Q: The target is a putative PIN family toxin from a Lentisphaeria bacterium: MMFYAVIDTNVLVSALLNINSNPGIVLCSVFNGQTTPLINTDILAEYREVLARKKFHFPKETVDIILKRLENSSLKTEEIPAEFPEVSDPKDRCFFAVTMAARQTEEALLITGNIRHFPQQPFVVTPAQFVEMLHNRA
The starting binder is a nanobody, numbered sequentially along its chain: EVQLVESGGGLVQPGGSLRLSCAASGYSISGAIMGWYRQAPGKGREFVAAIFWDGEADYADSVKGRFTISRDNSKNTVYLQMNSLRAEDTAVYYCAALRFSRGIQLYWGQGTQVTVSS
Where do they meet?

A: Mainly along a target helix bearing E61, T62, I65, K68, R69 and N72, with target F31 and I19 nearby. The nanobody uses its CDR loops and framework. All structures and binding effects here come from computational prediction, not laboratory measurement.

Q: Is D58W, in CDR2, bad news for predicted binding?

A: Yes, it's bad news. Binder D58 forms a salt bridge with target R69, hydrogen-bonds to N72 and lies against K68. With tryptophan, no reliable pose emerges, perhaps because it loses the charge and crowds the helix.

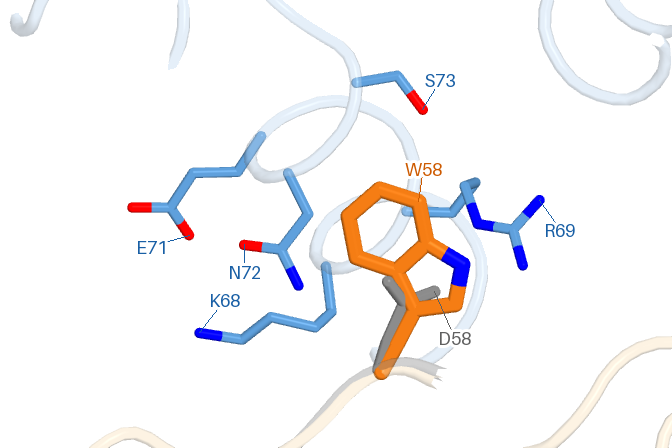
D58W overlaid on the earlier pose near target K68, R69 and N72, with the old side chain gray, the new one orange and target residues blue. Here and below, any dashes link polar atoms that lie close in one sampled model; only those that persist from model to model count as bonds in the text.

Q: Verdict on F52Y/I104M/L106R?

A: Predicted to be detrimental. In CDR2, F52 rests on target F31, I65 and R69, while CDR3's I104 and L106 meet target T62 and E61, respectively. The variant has no dependable placement, and no single replacement can be blamed.

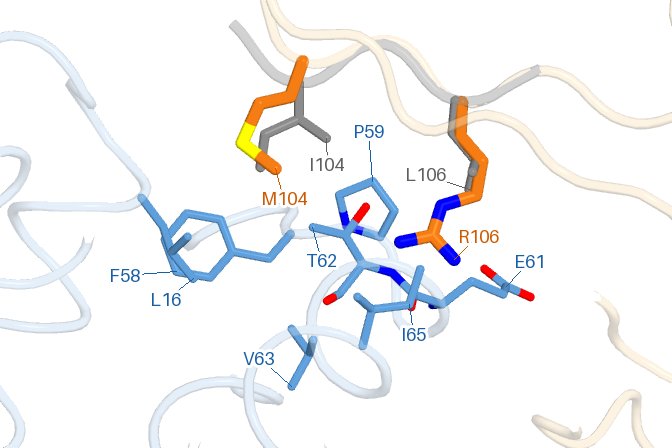
I104M and L106R overlaid on the earlier pose near target L16, E61 and T62.

Q: Does L98K push predicted affinity up or down?

A: Down. CDR3's L98 sits against target T62 and I65, and the lysine variant does not dock convincingly. Burying a charge in that largely nonpolar spot is probably costly.

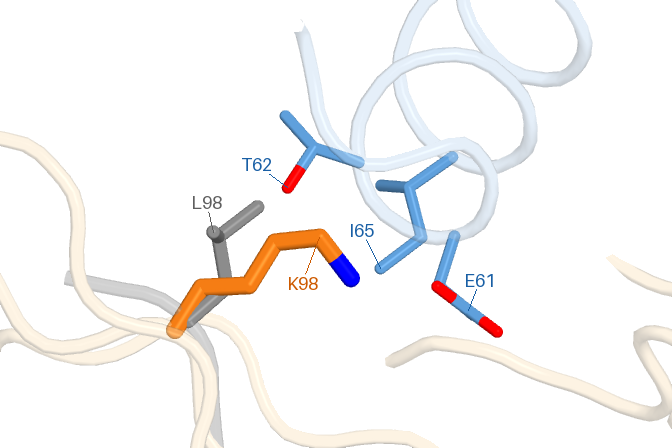
L98K overlaid on the earlier pose beside target E61, T62 and I65.

Q: Would W53F be a gain or a loss?

A: A predicted gain, making this the incumbent. Both CDR2 rings contact target F31, but the smaller may let the binder settle better. Binder I33 shifts from target I65 to F31, binder I104 shifts from target T62 to I19, and binder E56 loses a backbone hydrogen bond to target R69.

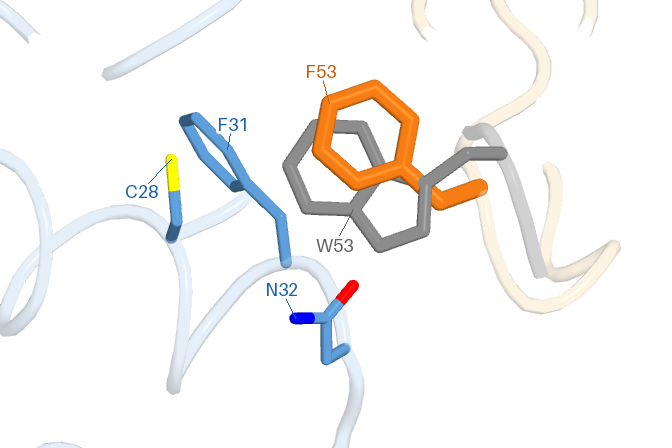
W53F near target C28, F31 and N32, with the old binder overlaid on the new pose.

Q: Is F53L/A57W bad news?

A: Yes, very bad news in the prediction. The pair removes the binder's ring at 53 from target F31 and adds bulk at CDR2's A57, which only grazes target R69. No credible pose results, and either change could be responsible.

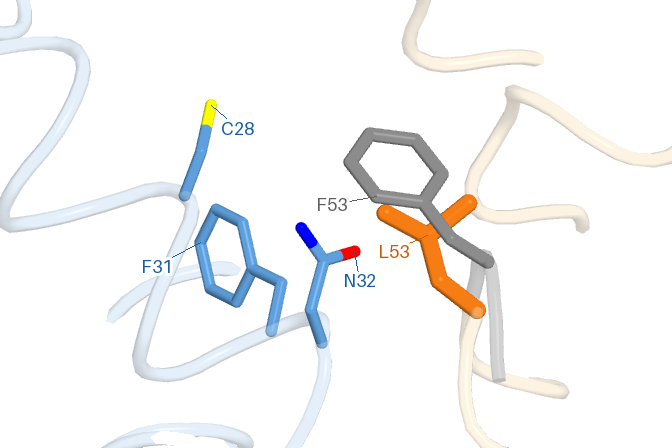
F53L beside target C28, F31 and N32.

Q: Verdict on F52Y/F53P?

A: Beneficial, as modelled, and both are kept. Binder Y52 stays against target I65 and R69 and adds a hydrogen bond to the I65 backbone, plausibly through its hydroxyl. Binder P53 retains the contact with target F31, so that needs no aromatic ring. F52Y also appears in the second trial's losing combination, and neither trial isolates it.

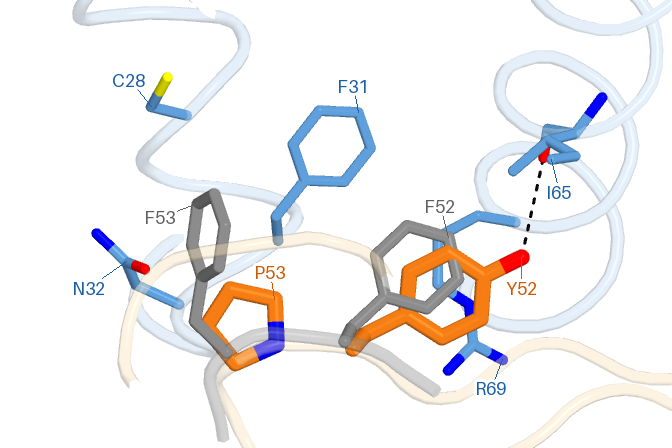
F52Y and F53P among target F31, I65 and R69.

Q: Does I33V/P53V/R102Q move affinity up or down?

A: Sharply down, by prediction. CDR1's I33 spans target F31 and I65, binder P53 also meets F31, and CDR3's R102 just brushes target N18. The variant has no trustworthy pose. Disturbed packing around F31 is a possible cause.

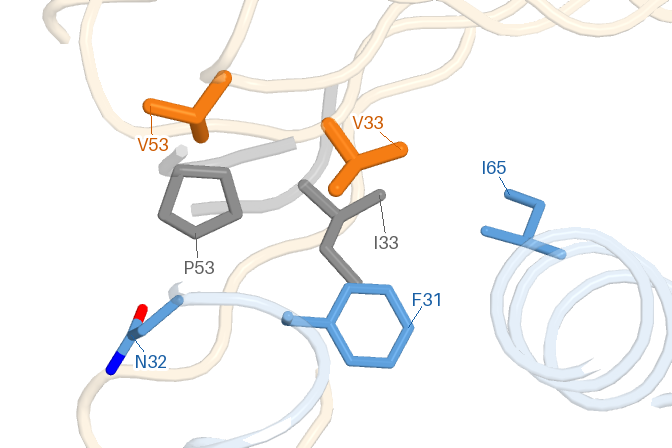
I33V and P53V near target F31, N32 and I65.

Q: Would Y52E/A57N/I104M be a gain or a loss?

A: A large predicted loss, with the pose left uncertain. Glutamate removes the binder ring lying on target I65 and R69, and asparagine enlarges binder 57 beside R69. Methionine replaces a branched side chain nestled among target L16, I19 and T62. Their effects cannot be separated.

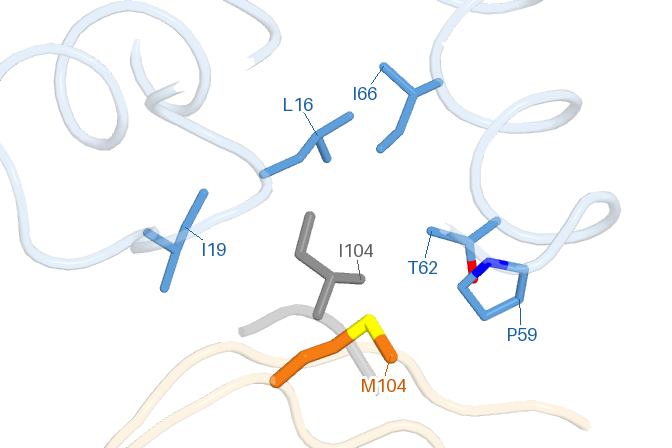
I104M overlaid on the earlier pose among target L16, I19 and T62.

Q: Is D54G/D58G/I104V bad news?

A: No, it's very good news for predicted binding, and this becomes the incumbent. Binder 54 trades contacts with target N32 and G33 for a backbone-to-backbone hydrogen bond with F31. Binder 58 gives up its salt bridge and hydrogen bond, hardly touching the target now. Binder V104 still meets target L16, and its backbone hydrogen-bonds to T62.

Nearby, binder A57 gains a backbone hydrogen bond to target N72, and binder A50 meets target I65. Binder Y52 packs less on I65 but gains a bond to target R69's backbone. Smaller side chains may allow a closer fit, though the credit belongs to the trio.

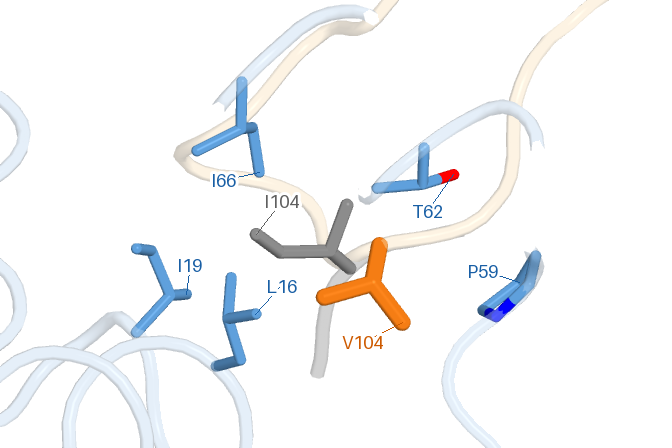
I104V among target L16, I19 and T62.

Q: Verdict on Y59M/V104L?

A: Strongly detrimental in the model. The backbone of CDR2's Y59 bonds to target K68, and binder V104 engages target L16 and T62. Neither replacement holds a consistent contact. The pose shifts, separating binder Y37, A57 and F100 from target I65, N72 and C28, respectively.

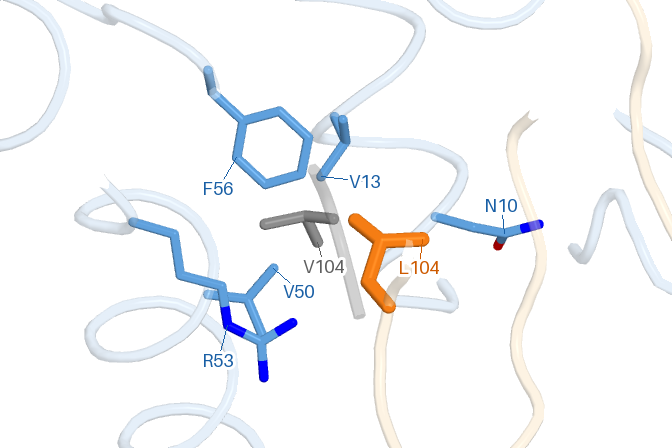
V104L near target N10, V13, V50, R53 and F56, with the old binder overlaid on the new pose.

Q: Does S101D send predicted affinity up or down?

A: Neither direction, it seems, so the incumbent stays. CDR3's S101 only skims target I19 and N20, and aspartate makes no lasting contact, suggesting a peripheral position. Binder V104 and L106 pick up contacts with target I19 and T62, respectively, without clear benefit.

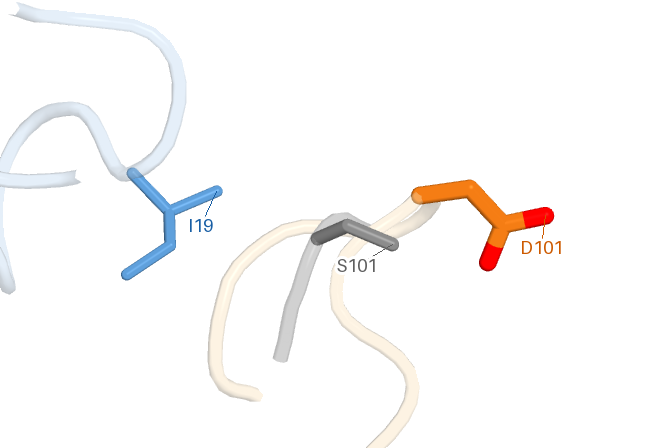
S101D beside target I19.

Q: Would G58W/Q105R be a gain or a loss?

A: A heavy predicted loss, with no convincing pose. Binder G58 lightly touches target K68 and N72, as CDR3's Q105 does target P59. Crowding at 58 would fit the first trial, although the arginine may contribute.

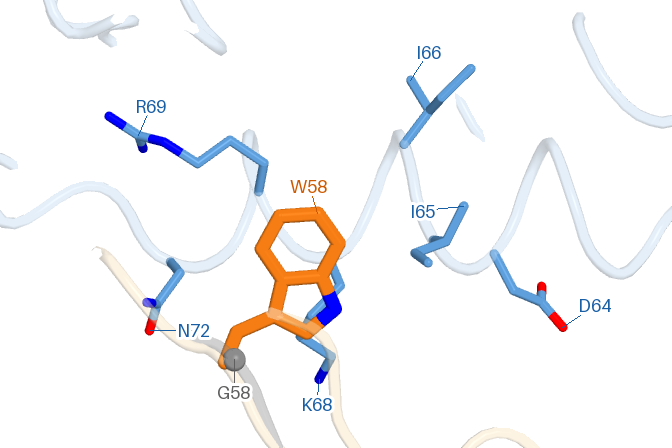
G58W overlaid on the earlier pose near target K68, R69 and N72.

Q: Is G58T/Y59N/L98T bad news?

A: Yes, predicted binding suffers greatly and the docking becomes unreliable. The binder gains a branched side chain at 58, changes the residue whose backbone bonds to target K68, and loses the leucine against target T62 and I66. Any of these could matter.

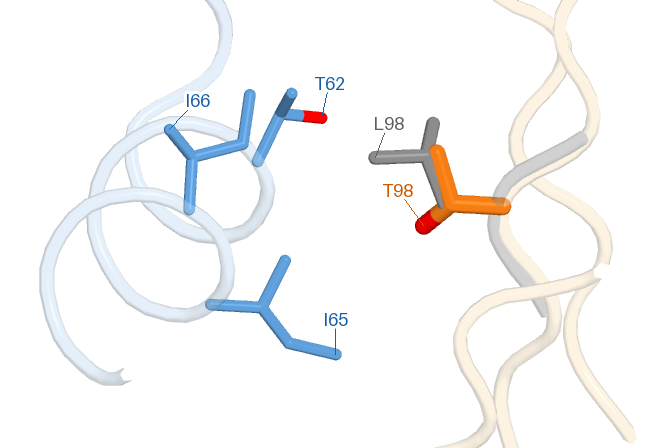
L98T overlaid on the earlier pose near target T62, I65 and I66.

Q: Verdict on I33L/Y52R?

A: Severely detrimental, as computed, with no secure pose. Leucine reshapes the binder's contact with target F31 and I65. Arginine removes the tyrosine that bonds to the backbone of target I65 and R69, and might be repelled by R69. Neither change is isolated.

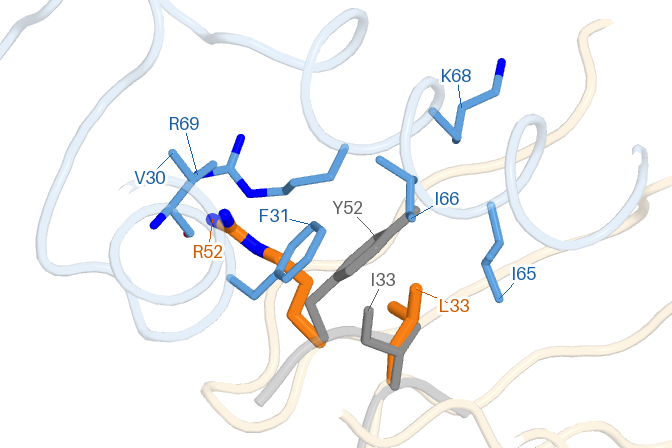
I33L and Y52R overlaid on the earlier pose near target F31, I65 and R69.

Q: Does A57T/S101D/Q105E push affinity up or down?

A: Far down, in a prediction that yields no dependable pose. Binder A57 bonds through its backbone to target N72, while binder S101 and Q105 make only glancing contacts. S101D alone is about neutral, so suspicion falls on the other two or the combination. The contacts don't settle which.

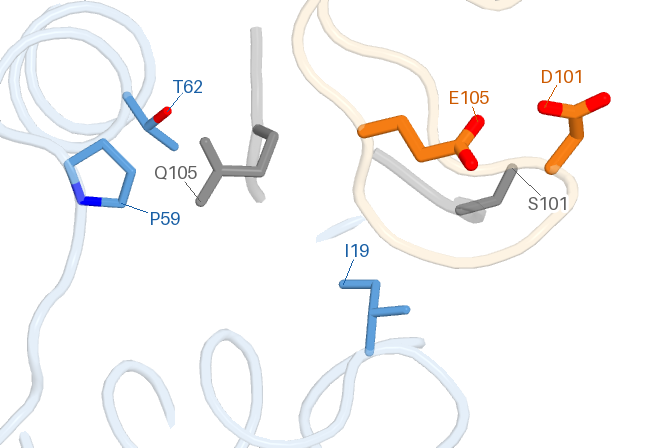
S101D and Q105E overlaid on the earlier pose near target I19, P59 and T62.

Q: Which design is best overall?

A: The ninth trial's, carrying F52Y/W53P/D54G/D58G/I104V relative to the start. It has a confidently modelled interface and is predicted to bind far better: EVQLVESGGGLVQPGGSLRLSCAASGYSISGAIMGWYRQAPGKGREFVAAIYPGGEAGYADSVKGRFTISRDNSKNTVYLQMNSLRAEDTAVYYCAALRFSRGVQLYWGQGTQVTVSS

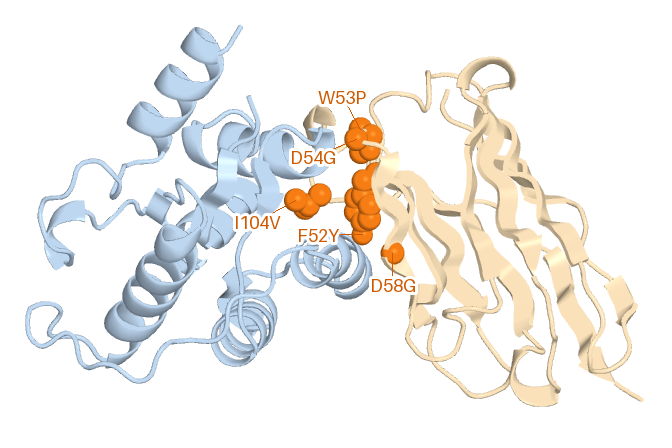
The final complex, with the target pale blue, the binder pale orange and side chains differing from the start as orange spheres.

Q: What does this target want from a binder?

A: The predictions favor hydrophobic cover and a close CDR2 fit. Binder I33, P53 and F100 surround target F31, with F100 also reaching L16, I19, L27, C28 and I66. Binder Y37, F47 and A50 cover target I65, while L98 and V104 supply aliphatic packing near target T62 and L16, respectively. Binder Y37, L106 and W108 flank target E61.

In CDR2, they favor tyrosine at 52 for packing and hydrogen bonding, and small residues at 54, 57 and 58. The backbones of binder 54, 57 and 59 bond to target F31, N72 and K68, and binder E56 pairs with target R69.

They disfavor tryptophan at binder 58 and lysine at 98. More tentatively, since the evidence comes from combined replacements, avoid charge at 52, larger side chains at 57 or 104, and changes to I33 or Y59.